Changes to a minibinder against a hexapod CHORD domain-containing protein

The starting design is a helical minibinder of 73 residues, set against a CHORD domain-containing protein from Hexapoda. All structures and binding changes here come from a computational model that judges predicted interfaces, and none is measured.

Target sequence: MPTMVVCYNRGCGQSFDPQNNNEDCVHHPGVPFFHDAYKGWSCCNKKSVDFTEFLNIKGCTRGLHSNEKPPEPEKRKEDSSLTEDARLRQR

Starting design: SLHMLRKRMLMVVPMLREISKNDKDPDIREIINHARKYARQGDRQKFIIVLQIYRDFRPKYSDIVDRLIRMVQ

Predicted starting complex, target first:
Amino acid sequence: MPTMVVCYNRGCGQSFDPQNNNEDCVHHPGVPFFHDAYKGWSCCNKKSVDFTEFLNIKGCTRGLHSNEKPPEPEKRKEDSSLTEDARLRQR
Amino acid sequence: SLHMLRKRMLMVVPMLREISKNDKDPDIREIINHARKYARQGDRQKFIIVLQIYRDFRPKYSDIVDRLIRMVQ
């Protein structure tokens, strides 16, 4: 049985075999944001007040699945306690 | 097996609630409620997307959430 891993691309949610990757990943290259009850993706300006509808916003980009955790959103990364030193200690 | 996968998703929901028990943000509660919904439905794809959204909203829990995602991998 191939080793299946979860795709890290936001909005994809599929598993894939890193040794047999393909371009069936439909995802959002941006980040989720919630602002004034609107929920959306930074990459495509689609948003909704309804959480279920927000989750159903189709990814605006198609490409390869990713086995690498994306960096935290750069603006949120500066607000986060997870730092480069913490990552080096863990890995 | 689908029923074992669904059981693992249902086990993850209380763990996510425990991490968030003192978090009063209504967006976090809505995220967790949707995770439970998709776990009950057996919708692994949506469940993973919701956990990844939680990870983006609470980056300090990123390592814990990644372990929870691996439970349903």

The binder's second helix lies against the target's Phe34, Phe51 and Leu55. Its third helix runs from the target loop around Gly11, Cys12 and Gly13 to a hydrophobic patch formed by Pro32, Trp41 and Phe54. Its fourth helix reaches the target's Val6 and Lys69. Each mutant is made from the best design so far, called the reference, and is compared with it.

Mutant 1. R55K and D56S both fall in the third helix. The binder's Arg55 rests on the target's Tyr8, while Asp56 lies against the target's Pro32 and forms a salt bridge with Arg10. The pair probably makes no difference to binding. Lys55 now pairs with the target's Glu72, and Ser56 hydrogen-bonds to both Arg10 and Glu72, but the binder's Ser62 loses its bond to the target's Lys69. Gains and losses seem to cancel, and the starting design remains the reference.

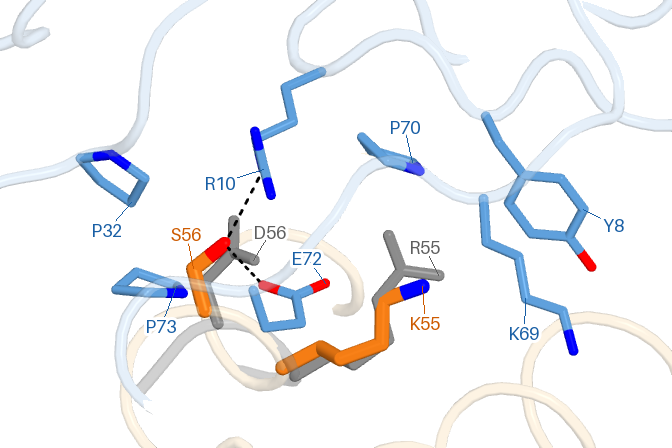
R55K and D56S near the target's Tyr8, Arg10, Pro32 and Glu72, with old side chains gray, new ones orange and target residues blue. In every panel, a dashed line is a polar contact in that particular model; the text goes by what most predictions agree on, which may be fewer bonds.

Mutant 2. E30D shortens an acidic side chain in the second helix, where Glu30 forms a salt bridge with the target's Lys39 and touches Phe51. Predicted affinity is maintained. Asp30 still meets Phe51 but no longer bridges to Lys39, which suggests that this charge pair contributes little. The change is not kept.

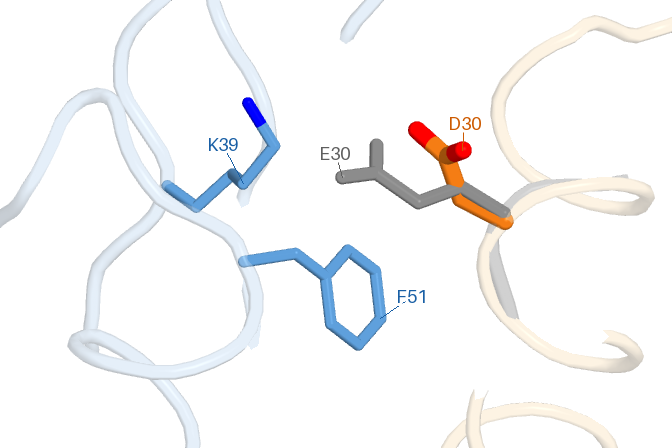
E30D beside the target's Lys39 and Phe51.

Mutant 3. I48L changes a third-helix residue lying on the target's Val6 and Gly13, and D63A removes a fourth-helix salt bridge to the target's Lys69. In the model, this mutant engages the target about as strongly as the reference. Leu48 covers the same residues, as befits a similar hydrophobic side chain, while Ala63 makes no lasting contact. This salt bridge also looks dispensable. Neither change is kept.

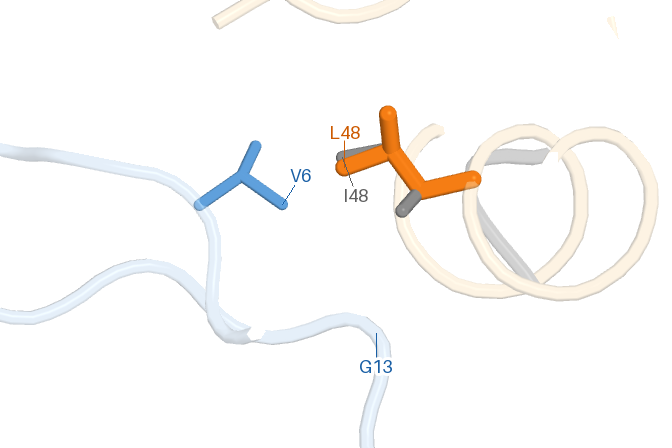
I48L with the target's Val6 and Gly13.

Mutant 4. I49E and I53F replace two isoleucines of the third helix. Ile49 covers the target's Gly11, Cys12 and Gly13, and Ile53 sits against Pro32, Trp41 and Phe54. With both changes in the sequence, affinity is expected to be lower. Glu49 loses Gly13, and Phe53 gives up Trp41 while reaching Phe34 and Phe51. Placing a charge against the loop may be costly, as may the altered packing at position 53, but this mutant cannot separate the two. The reference stands.

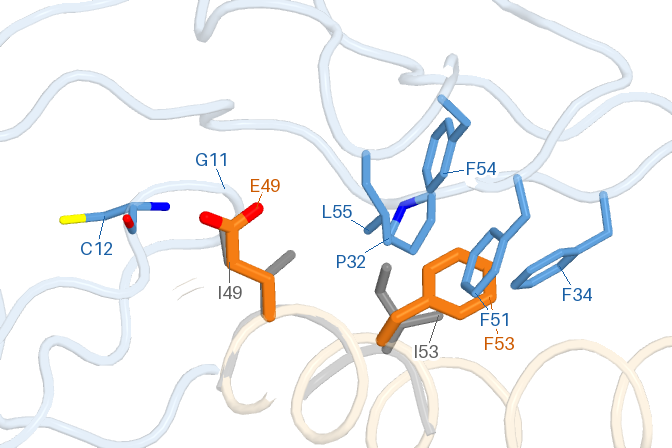
I49E and I53F near the target's Gly11, Cys12, Pro32, Phe34, Phe51 and Phe54.

Mutant 5. H34N changes a second-helix histidine that leans on the target's Phe51. Against the reference, the mutant is predicted to bind far more tightly. Asn34 still touches Phe51, the binder's Val50 shifts from the target's Leu55 to Phe51, and Glu30 now lies against the target's Lys39. The smaller side chain may let the helices settle around Phe51, although such modest shifts do not fully explain so large an effect. H34N is carried forward as the new reference.

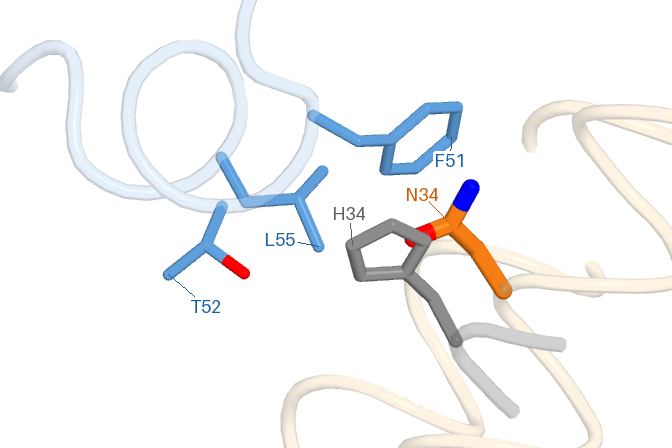
H34N beside the target's Phe51, Thr52 and Leu55.

Mutant 6. L68F puts an aromatic ring in the fourth helix, at a leucine with no lasting target contact. It probably leaves binding as it is. Phe68 makes no stable contact either, so the extra bulk appears to offer the interface nothing. The change is dropped.

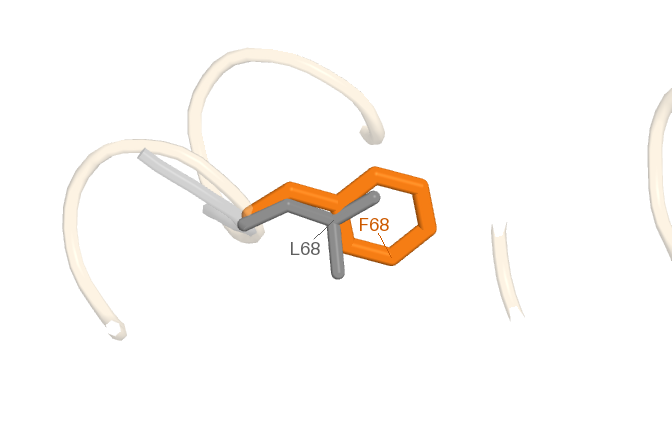
L68F, with no target residue near enough to draw.

Mutant 7. R36E reverses a charge in the second helix, where Arg36 has no settled contact with the target. V50T adds a hydroxyl at a third-helix position that touches the target's Phe51. Predicted affinity increases. Glu36 stays clear of the target, and Thr50, which is shaped much like valine, keeps the contact with Phe51. The contacts do not explain the gain, and neither change can be credited alone. Both join H34N in the new reference.

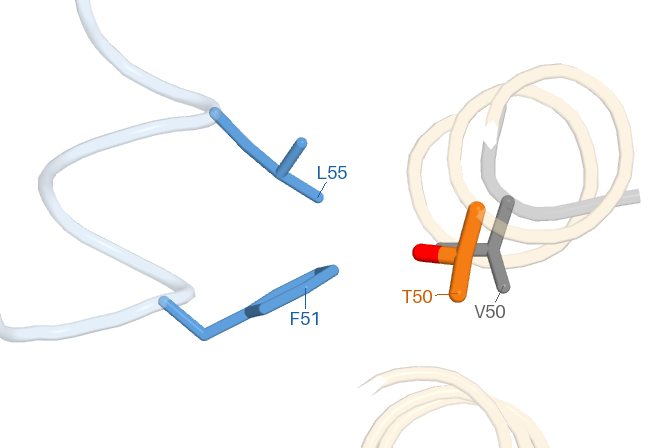
V50T near the target's Phe51 and Leu55.

Mutant 8. L68F is made again, now in the updated reference, where Leu68 still has no regular partner on the target. The mutant is modelled as engaging the target about as strongly as the reference. Phe68 again finds no partner, consistent with a position outside the interface, and it is not kept.

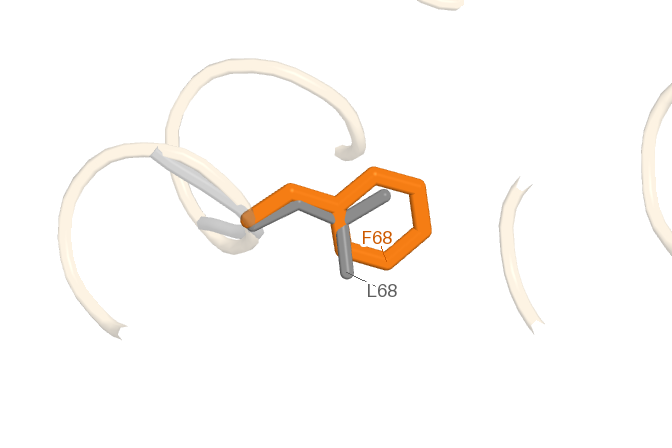
L68F in the updated binder, with no target residue within drawing range.

Mutant 9. I31K replaces a second-helix isoleucine nestled against the target's Phe34 and Phe51. Q45F replaces a third-helix glutamine that hydrogen-bonds to the backbone of the target's Cys12 and touches Gly13. Once both are in place, predicted affinity is far lower. The model cannot position this binder reliably, so its new contacts are unknown. A charge between two aromatic rings is a plausible cause, and phenylalanine cannot make the glutamine's side-chain hydrogen bond. Either could matter, and both are discarded.

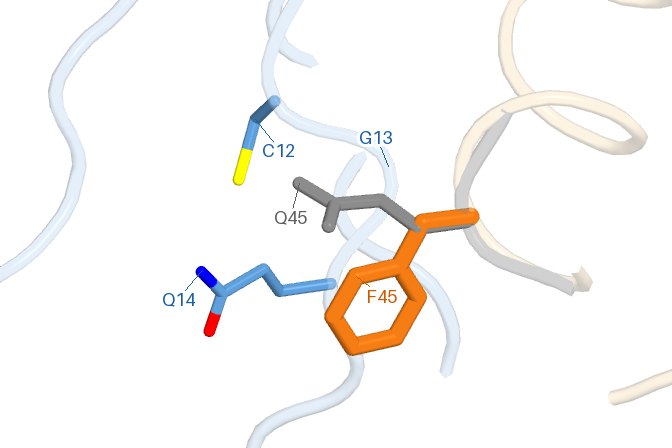
Q45F laid onto the earlier design's pose, near the target's Cys12, Gly13 and Gln14.

Mutant 10. I53M alters the third-helix residue against the target's Pro32, Trp41 and Phe54, while R67D reverses a fourth-helix charge that has no lasting target contact. This mutant is predicted to bind more weakly than the reference. Like Phe53 earlier, Met53 reaches Phe34 and Phe51 but leaves Trp41. Asp67 stays off the interface. The repetition hints that compact, branched isoleucine suits this patch in this pose, though both mutants carry a second change. The reference is retained.

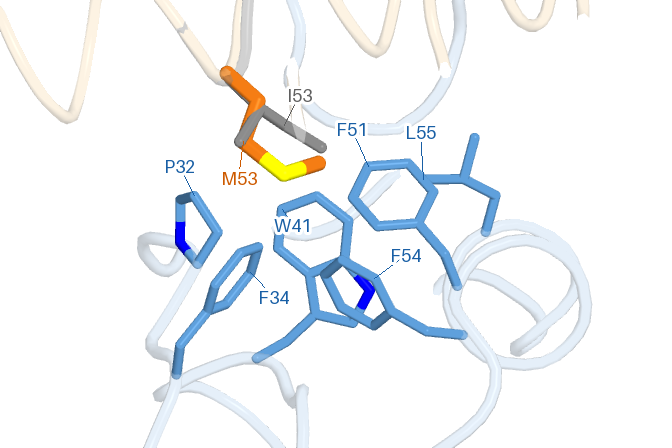
I53M among the target's Pro32, Phe34, Trp41, Phe51 and Phe54.

Mutant 11. D63Q neutralizes the fourth-helix aspartate that pairs with the target's Lys69. It probably has no real effect on binding. Gln63 holds no stable contact, much like Ala63 before it, strengthening the inference that this salt bridge adds little. Asp63 stays.

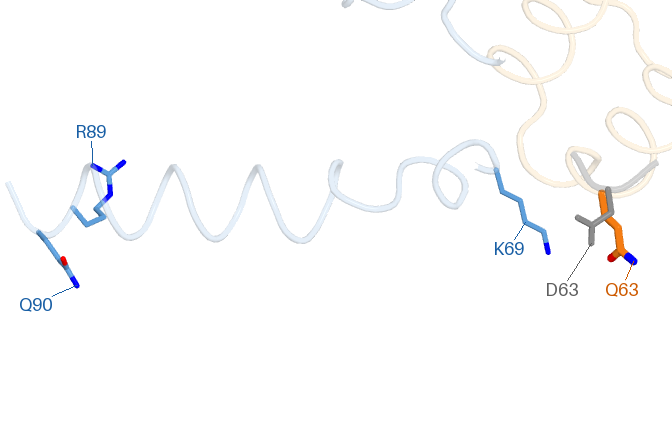
D63Q with the target's Lys69, Arg89 and Gln90.

Mutant 12. R55I exchanges the third-helix arginine resting on the target's Tyr8 for a shorter, hydrophobic residue. Computed affinity rises relative to the reference. Ile55 lies against the target's Pro70, and the binder's Gln52 takes up contact with Tyr8. The binder's Ser62 gains a hydrogen bond to the Pro70 backbone. These gains apparently outweigh a lost salt bridge from Asp66 to the target's Lys69, and Asp63 coming close to the target's like-charged Glu72. Proline's nonpolar ring may suit isoleucine better than the arginine or lysine seen here earlier. R55I enters the reference.

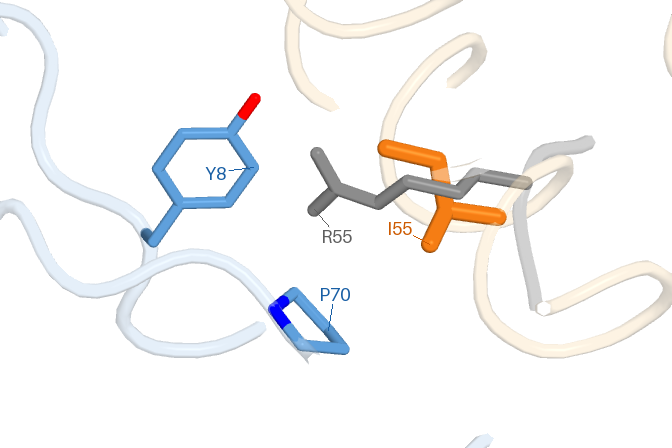
R55I near the target's Tyr8 and Pro70.

Mutant 13. Y61H changes a tyrosine in the loop before the fourth helix, which only grazes the target's Glu72. The mutant is expected to hold the target about as well as the reference does. His61 is just as marginal a neighbor of Glu72, so the kind of ring probably matters little. The change is left behind.

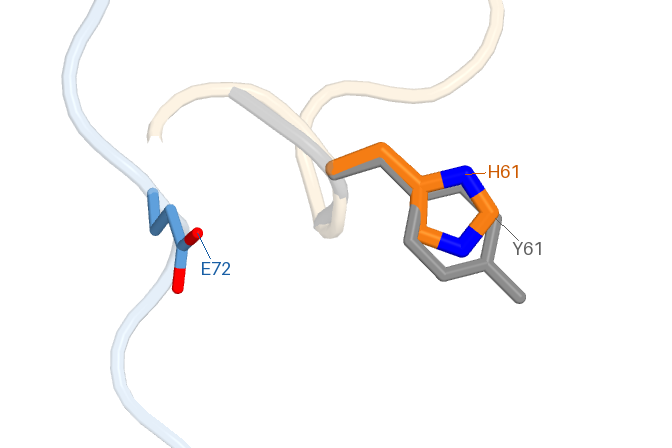
Y61H near the target's Glu72.

Mutant 14. I31N, made alone, puts a small polar residue where the second helix meets the target's Phe34 and Phe51. With it in the sequence, predicted affinity is lower. Asn31 loses Phe34 and only brushes Phe51. Farther away, the binder's Ile55 and Ser62 both let go of the target's Pro70. The aromatic pair seems to need a hydrophobic partner, which also fits the result with I31K and Q45F. Ile31 stays.

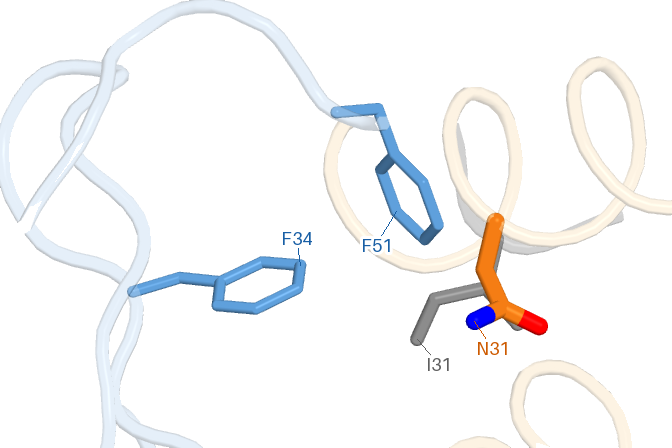
I31N beside the target's Phe34 and Phe51.

Mutant 15. F57W enlarges a third-helix ring that touches the target's Pro32, Phe34 and Gln90. I69L reshapes a fourth-helix residue lying on the target's Val6 and Tyr8. The prediction is weaker binding than the reference. Trp57 gains the target's Phe33 but loses Gln90, Leu69 loses Val6, and the binder's contacts with Pro70 disappear again. Either change might disturb how the helices are seated, and neither is kept.

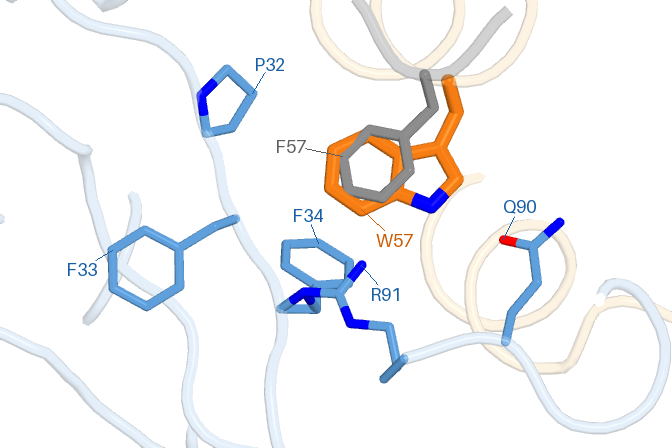
F57W near the target's Pro32, Phe33, Phe34 and Gln90.

Mutant 16. R58H changes a loop residue with no lasting target contact, and I64V trims a fourth-helix residue that just reaches the target's Glu72. Together they probably leave binding unchanged. His58 finds no stable partner and Val64 still only skims Glu72, so both positions appear peripheral. The reference is unaltered.

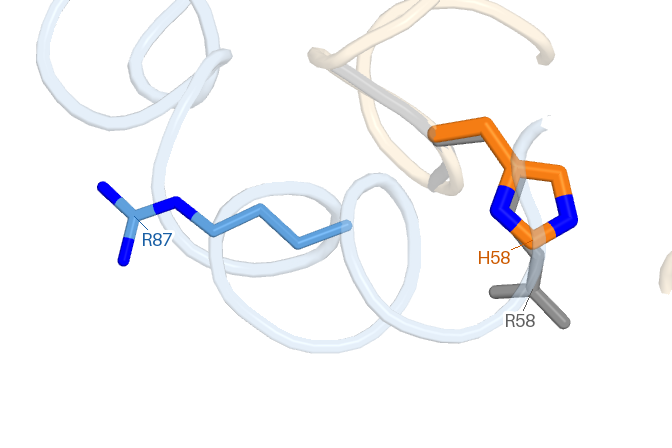
R58H with the target's Arg87.

Mutant 17. Q45W and I53Y place large aromatics in the third helix. Gln45 bonds to the backbone of the target's Cys12 and touches Gly13, while Ile53 meets Pro32, Trp41 and Phe54. Predicted affinity holds level, but the binder adopts a different pose. Trp45 keeps a hydrogen bond to Cys12 and spreads over the target's Arg10, Gly11, Trp41 and Leu55. Tyr53 moves onto the target's Phe34 and Phe51 and hydrogen-bonds to Lys39 and Arg91. Position 45 can evidently hold an aromatic, and its contact with Trp41 may make up for the one lost at position 53. Neither change is kept.

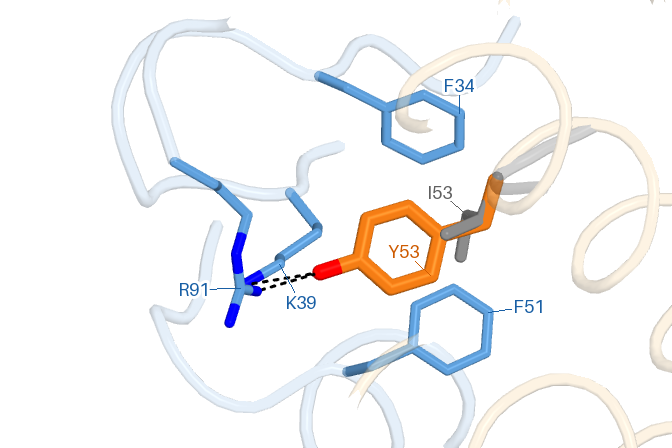
I53Y near the target's Phe34, Lys39, Phe51 and Arg91, with the old binder laid onto the new pose.

The best design overall is mutant 12, which carries H34N, R36E, V50T and R55I. It has a confidently modelled interface and is predicted to bind far better than the starting design.

Final design: SLHMLRKRMLMVVPMLREISKNDKDPDIREIINNAEKYARQGDRQKFIITLQIYIDFRPKYSDIVDRLIRMVQ

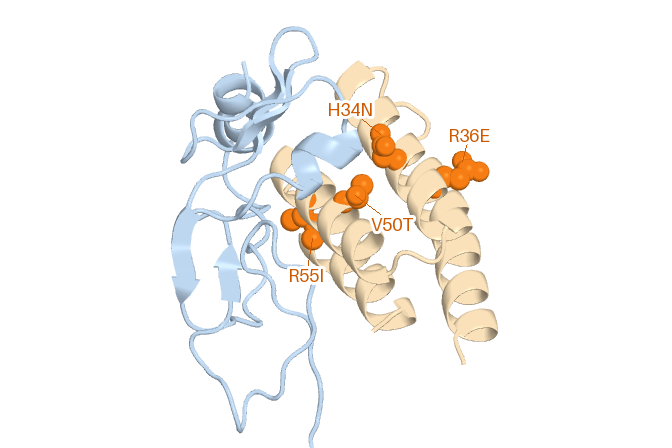
The whole final complex, with the target pale blue, the binder pale orange and side chains that differ from the start as orange spheres.

For this target, the predictions favor a close-fitting, largely hydrophobic interface. The target's Phe34 and Phe51 are best met by a nonpolar residue at binder position 31, with asparagine rather than histidine at 34. Isoleucine at 55 suits the target's Pro70. Thr50 against Phe51 and Glu36 outside the interface are favored as a pair.

With less certainty, because they are only changed alongside other residues, the predictions favor keeping Ile49 on the Gly11 to Gly13 loop, Ile53 against Trp41, Phe57 on Pro32 and Phe34, and Ile69 on Val6 and Tyr8. They argue against polar residues at 31, and more tentatively against a charge at 49 or a longer side chain at 53 in this pose. Salt bridges from positions 30 and 63 appear optional, and the changes tried at 58, 61, 64 and 68 bring no predicted gain.